Interviewer: How does a binder grip a surface that mixes exposed backbone, greasy side chains and charges? That is the problem at this site on a putative ATP-dependent zinc protease domain-containing protein from Candidatus Woesearchaeota.

The target sequence is: MQIFNNFPTLYDKKRADIMKHTVIGLVENVKICRRTYKARIDTGAKRCSIDKTIARKLGLGPIIKTAKVKSVHGESERPVVKTTVTIKNRTFNATFNLADRKEMSYPVLIGRNVLKHGFLIDTMKQ

The starting nanobody is: QVQLVESGGGLVQPGRSLRLSCAASGYDFSIAYLAWYRQAPGKQRELVASINNVGRTYYADSVKGRFTISRDNGKNTVYLQMNSLKPEDTAVYYCNVENSSYWGQGTQVTVSS

A model of the two together, with the target as the first chain:
Amino acid sequence: MQIFNNFPTLYDKKRADIMKHTVIGLVENVKICRRTYKARIDTGAKRCSIDKTIARKLGLGPIIKTAKVKSVHGESERPVVKTTVTIKNRTFNATFNLADRKEMSYPVLIGRNVLKHGFLIDTMKQ
Amino acid sequence: QVQLVESGGGLVQPGRSLRLSCAASGYDFSIAYLAWYRQAPGKQRELVASINNVGRTYYADSVKGRFTISRDNGKNTVYLQMNSLKPEDTAVYYCNVENSSYWGQGTQVTVSS
Repeated sequence: MQIFNNFPTLYDKKRADIMKHTVIGLVENVKICRRTYKARIDTGAKRCSIDKTIARKLGLGPIIKTAKVKSVHGESERPVVKTTVTIKNRTFNATFNLADRKEMSYPVLIGRNVLKHGFLIDTMKQ
Repeated sequence: QVQLVESGGGLVQPGRSLRLSCAASGYDFSIAYLAWYRQAPGKQRELVASINNVGRTYYADSVKGRFTISRDNGKNTVYLQMNSLKPEDTAVYYCNVENSSYWGQGTQVTVSS
């Protein structure tokens, strides 16, 4: 007997689209220059960020541009470098602003410039 | 307090060369990311070249192949060698440390017949 329900439904399309995405939590281990760091996953940030002291230790850079970053204290400009980052076995050549993150919970922040590449965020994962 | 002093600018004919210097006090250049910016009248300041703490360099497309950034950590100084100068290179040139708020007076470069 033949099965005639092979058409992808809207439901089947949504499942297929989800399965093309990598699921990540609010905090992930990322690899930069063969070193592993905990990173905050932040959909509210346009660009990734990394602690400037770590950037120096890794020899990141050079500075390729500056980027304006808005905060409650107004606008500031931060230097921007490009480097590869690996998250969940996927590797990206991405821009990172350099910031003083010594008092932040995590030395690395992953922003939308990486997250736009097929990630879904599960807020129940840490 | 960080102080930056740029020097070496001048008036030159197109096709000639200049070497800019920037000396710093109050900051250790050996660990710093350093850059040269320029600002022409009525325009925004733009990144020209940068060098990181391990010597890797970046150049804006408009100057690539003509300009060379270098550093001498023993003298706490950064340089910009500018070859094959063009009228569009006319600007005030500034050095900067890690895109900080510390800026010097700059040095004027004018390229004109």

Designer: Every structure and effect here is predicted, and nothing is measured. Numbering runs sequentially along each chain, without an antibody scheme. Each candidate is compared with the template, the best design so far.

Interviewer: Does Arg56Val/Tyr58Ile, in the binder's CDR2, enhance binding?

Designer: No, predicted binding falls sharply. In the template, binder Arg56 hydrogen-bonds to the target's Gly61 backbone, and Tyr58 lies against target Pro62 and Ile64. The candidate cannot be placed reliably, and neither mutation can be blamed alone.

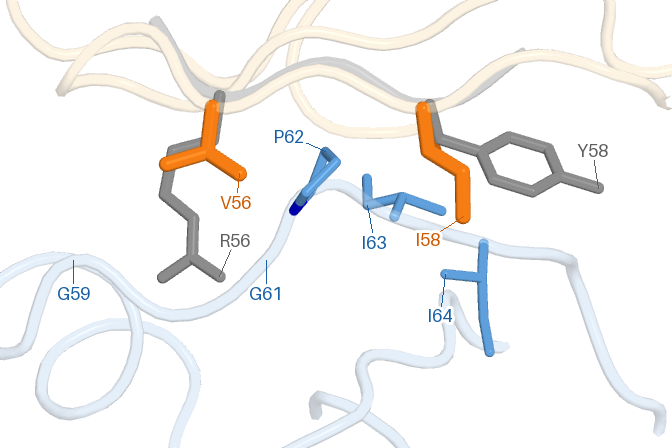
Arg56Val/Tyr58Ile near target Gly61, Pro62 and Ile64, with old side chains gray, new ones orange and target residues blue. In every panel, a dashed line is a polar contact in that particular model; some don't hold up in repeat predictions, and the text doesn't count them.

Interviewer: Does Ser50Thr/Tyr58Trp, also in CDR2, retain, exceed or fall short of the template's binding?

Designer: It exceeds it in the prediction and becomes the template. Both positions keep their partners, target Ile63 for Thr50 and target Pro62 and Ile64 for Trp58, though some framework contacts go. The larger ring may cover its patch better, but the mutations are not separated.

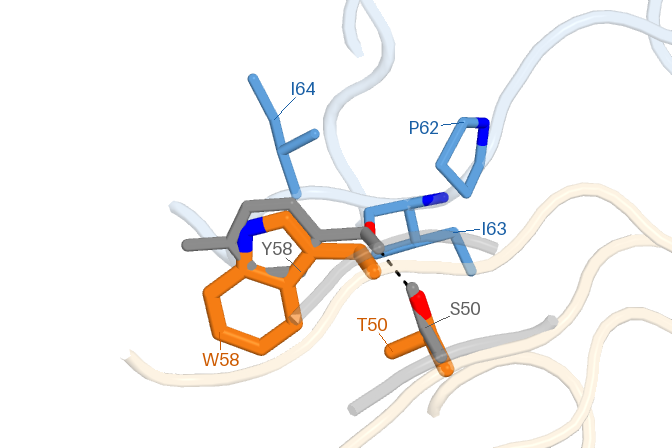
Ser50Thr/Tyr58Trp beside target Pro62, Ile63 and Ile64.

Interviewer: Does Tyr33Phe, in CDR1, do anything to binding at all?

Designer: Yes, it greatly weakens modelled binding. The ring still sits among target Arg56, Leu60, Ile63 and Leu98, but without its hydroxyl it loses hydrogen bonds to the target backbone at Ala55 and Leu60. In this template, nothing seems to compensate.

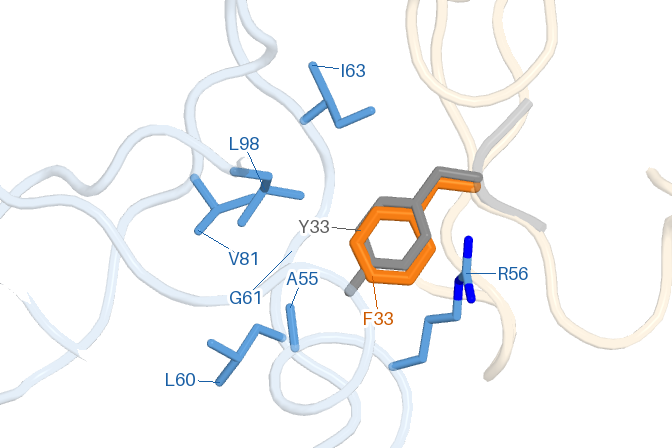
Tyr33Phe among target Ala55, Arg56, Leu60 and Ile63.

Interviewer: Does pairing it with another CDR1 mutation, as Ser30Glu/Tyr33Phe, enhance binding?

Designer: No, it reduces predicted binding. The same hydrogen bonds disappear, and position 30 has no lasting contact either way. Binder Tyr27 and Ile31 gain contacts with target Arg56, which may soften the loss.

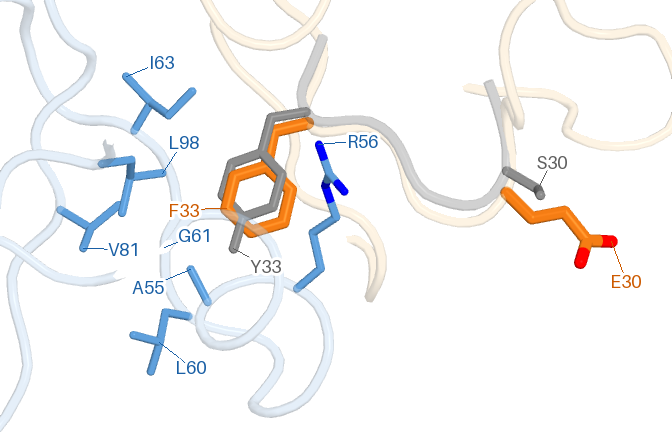
Ser30Glu/Tyr33Phe with target Ala55, Arg56 and Leu60.

Interviewer: How does Ile31Ala/Tyr33Phe/Thr50Ser/Asn99Ala, spanning all three CDRs, compare with the template?

Designer: It exceeds the template's computed binding, and all four mutations carry forward. Phe33 again lacks the hydrogen bonds, but now also reaches target Ala55 and Val81, while framework Leu47 regains target Ile63 and Ile64. The other mutated positions keep their contacts. Their smaller side chains may let the ring settle deeper, though no single mutation earns the credit.

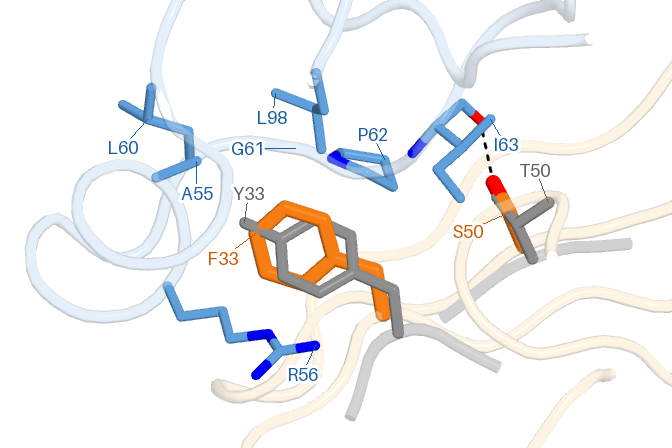
Tyr33Phe/Thr50Ser with target Ala55, Leu60, Ile63 and Leu98.

Interviewer: Does Ser50Gly affect binding at all?

Designer: Yes, it is predicted to weaken it severely. Serine rests on target Ile63 and hydrogen-bonds to its backbone, whereas glycine only grazes the area, probably leaving that backbone group without a partner.

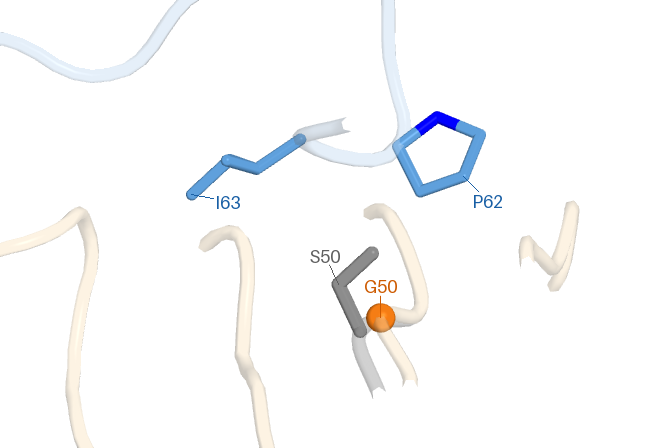
Ser50Gly beside target Pro62 and Ile63.

Interviewer: Does Asn52Ile, in CDR2, enhance binding?

Designer: No, expected binding drops steeply. Isoleucine still touches target Gly61 and Pro62 but cannot replace the amide's hydrogen bonds to the target's Gly59 and Leu60 backbone. Neighbouring binder Asn53 also loses its bond to the target backbone.

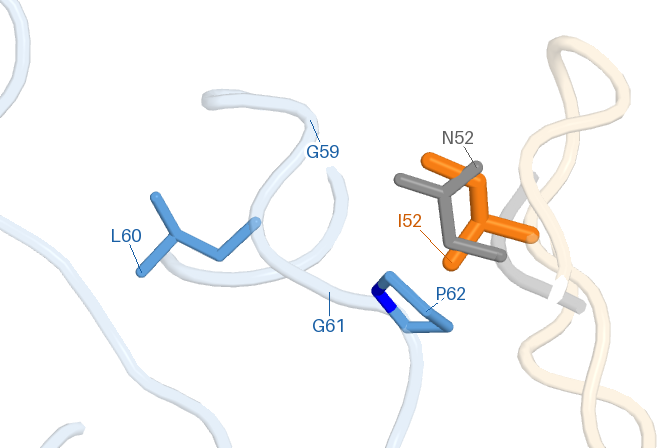
Asn52Ile against target Gly59, Leu60, Gly61 and Pro62.

Interviewer: Does Tyr27Trp/Ala31Trp/Phe33Tyr/Thr57Arg, across CDR1 and CDR2, match, beat or trail the template?

Designer: It trails far behind in predicted binding. Trp31 leans on target Arg56, but position 27 loses its hydrogen bond to that residue. Tyr33 bonds to the target's Leu60 backbone while giving up target Ala55 and Val81, and position 57 stays marginal. Crowding in CDR1 is one possible cause.

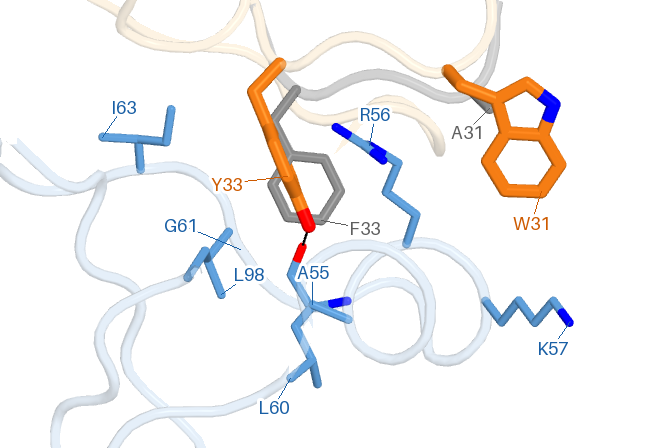
Ala31Trp/Phe33Tyr near target Ala55, Arg56 and Leu60.

Interviewer: Does Phe33Leu do anything to binding?

Designer: Yes, it weakens it in the model. Of the target pocket that phenylalanine fills, leucine reaches only Ile63. Being hydrophobic seems insufficient without the ring's size and shape.

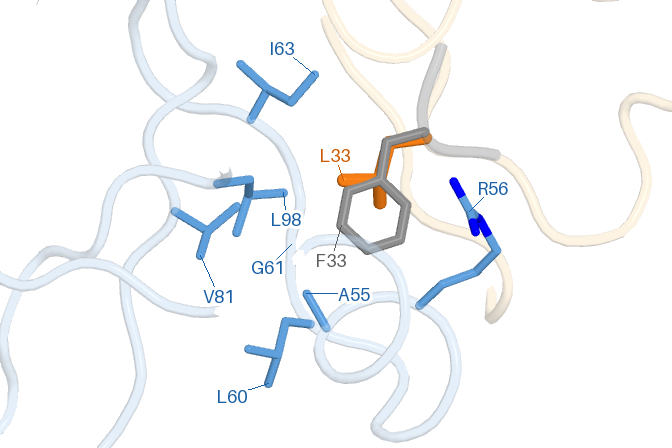
Phe33Leu among target Leu60, Ile63, Val81 and Leu98.

Interviewer: Does Trp58Gly improve binding?

Designer: No, it reduces computed binding. The ring's cover over target Pro62 and Ile64 disappears, and binder Leu47 and Asn52 lose some packing too. That suggests a broad side chain is useful here.

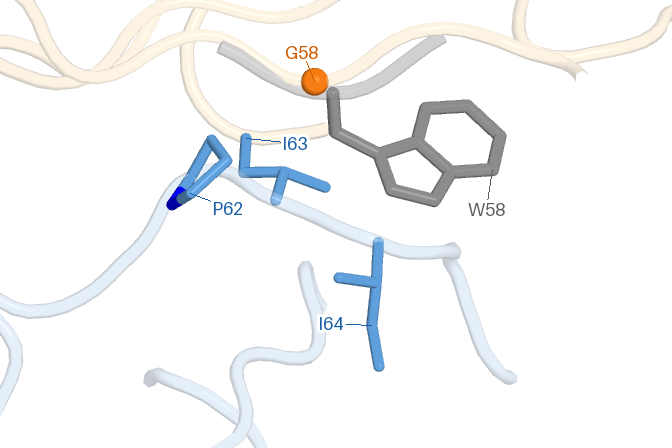
Trp58Gly beside target Pro62, Ile63 and Ile64.

Interviewer: Does Asn52Gln/Glu98Ala retain, exceed or fall short of the template's binding?

Designer: It falls far short in the prediction, with no dependable bound arrangement. Alanine cannot form the salt bridge between CDR3's Glu98 and target Arg56, and glutamine may be too long for Asn52's backbone bonds. Either could be responsible.

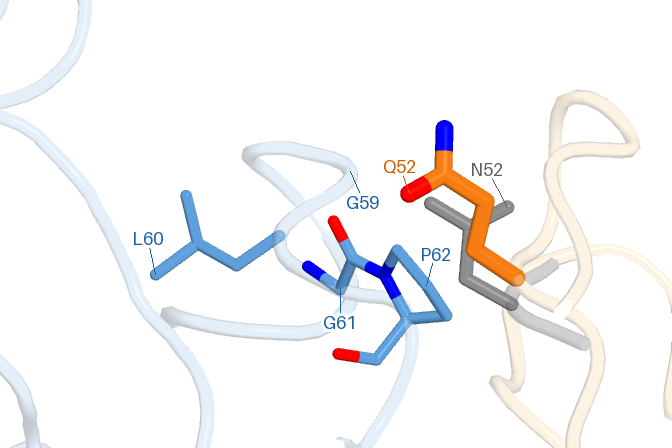
Asn52Gln near target Gly59, Leu60, Gly61 and Pro62.

Interviewer: Does Asn52Gln/Trp58Lys/Glu98Met/Ala99Phe change binding at all?

Designer: Yes, it greatly weakens predicted binding. The short amide, the tryptophan ring and the salt-bridging charge all go at once. The candidate's placement is too uncertain to describe new contacts.

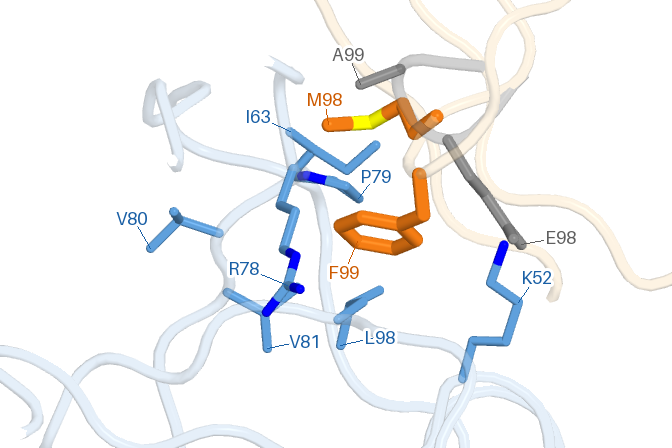
Glu98Met/Ala99Phe laid onto the template's pose, near target Lys52, Pro79 and Leu98.

Interviewer: Does Glu98Phe alone enhance binding?

Designer: No, modelled binding is much reduced. The ring finds target Lys52 and Leu98, but the salt bridge to target Arg56 is gone and binder Phe33 loses part of its pocket. Nonpolar contact appears a poor trade for that charge pair.

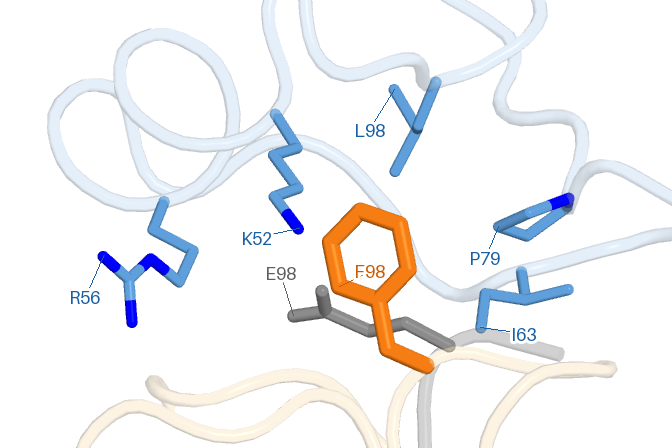
Glu98Phe with target Lys52, Arg56 and Leu98.

Interviewer: Where does Ala99Leu, in CDR3, stand against the template?

Designer: It exceeds it in predicted binding and is carried forward. Alanine touches only target Pro79, while leucine also spans target Thr66, Glu77 and Arg78. The longer side chain probably buries more of these strands, and it costs no contacts elsewhere.

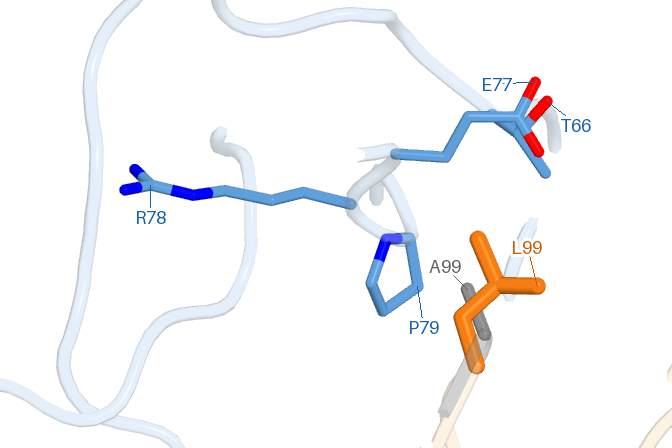
Ala99Leu against target Thr66, Glu77, Arg78 and Pro79.

Interviewer: Does Ser50Phe/Leu99Gln do anything to binding?

Designer: Yes, it is expected to weaken it drastically, and no trustworthy pose emerges. Phenylalanine cannot make serine's bond to target Ile63 and may not fit, while glutamine puts a polar group where leucine packs. Their separate costs are unknown.

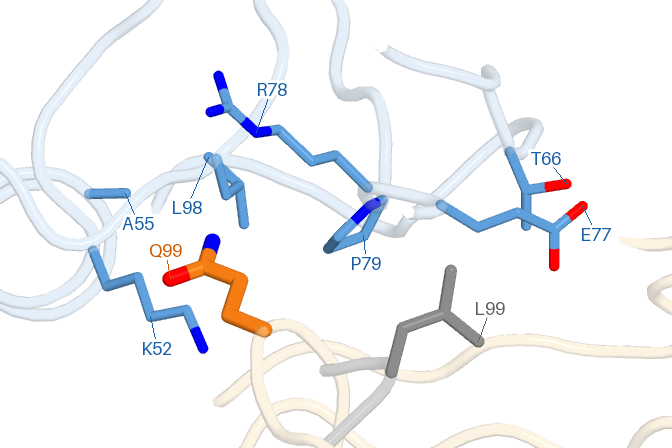
Leu99Gln laid onto the template's pose, near target Thr66, Glu77, Arg78 and Pro79.

Interviewer: Does Ala32Leu, in CDR1, enhance binding?

Designer: No, predicted binding is essentially unaltered, so the template stays. Leucine makes fuller contact with target Arg56, but binder Tyr27 loses its bond to that residue and Phe33 loses target Val81. These may cancel out.

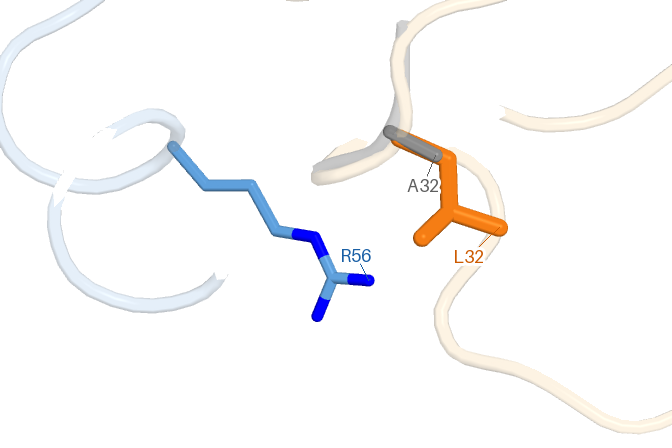
Ala32Leu beside target Arg56.

Interviewer: Does Tyr27Arg retain, exceed or fall short of the template's binding?

Designer: It roughly retains it in the model, without replacing the template. The hydrogen bond to target Arg56 goes and the new arginine finds no stable partner, so that bond seems dispensable.

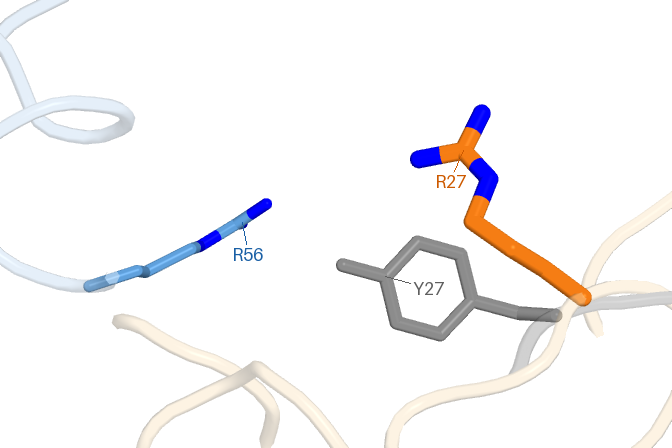
Tyr27Arg with target Arg56.

Interviewer: Does Phe33Tyr/Trp58Tyr/Glu98Asp/Leu99Pro affect binding?

Designer: Yes, it strongly weakens computed binding. Tyr33 restores both backbone bonds and Tyr58 keeps the position's partners, but the shorter Asp98 loses the salt bridge. Pro99 leaves the strand patch for target Lys52 and Arg56. A disturbed CDR3 is a plausible cause, though it is not isolated.

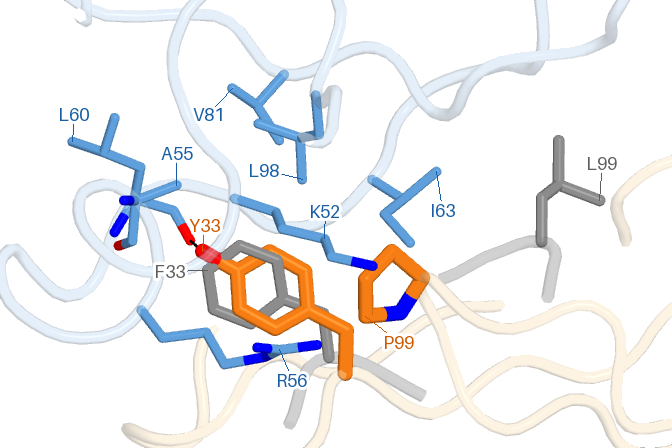
Phe33Tyr/Leu99Pro near target Lys52, Ala55, Arg56 and Leu60.

Interviewer: Which design is best overall?

Designer: The one carrying Ile31Ala/Tyr33Phe/Tyr58Trp/Asn99Leu relative to the start. It is predicted to bind far better than the starting nanobody, with a confidently modelled interface.

Its sequence is: QVQLVESGGGLVQPGRSLRLSCAASGYDFSAAFLAWYRQAPGKQRELVASINNVGRTWYADSVKGRFTISRDNGKNTVYLQMNSLKPEDTAVYYCNVELSSYWGQGTQVTVSS

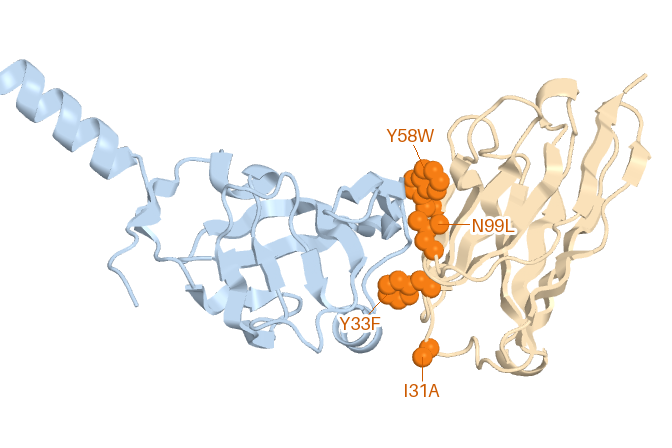
The final complex, with the target pale blue, the binder pale orange and side chains that differ from the start as orange spheres.

Interviewer: So what does this target want from a binder?

Designer: The predictions favor small polar side chains against its exposed backbone: binder Ser50, or perhaps threonine, for target Ile63, and Asn52 for target Gly59 and Leu60. They also favor binder Glu98, with the charge and reach to pair with target Arg56.

Around those, they favor nonpolar cover: binder Trp58 over target Pro62 and Ile64, Leu99 on the strands around target Pro79, and an aromatic ring at binder position 33. That ring depends on its surroundings, with tyrosine preferred in an earlier template and phenylalanine succeeding alongside smaller residues elsewhere. Binder positions 27 and 32 look more tolerant. The predictions argue against glycine at binder position 50 or 58, leucine at 33, and replacing Asn52 or Glu98 with side chains that offer only packing.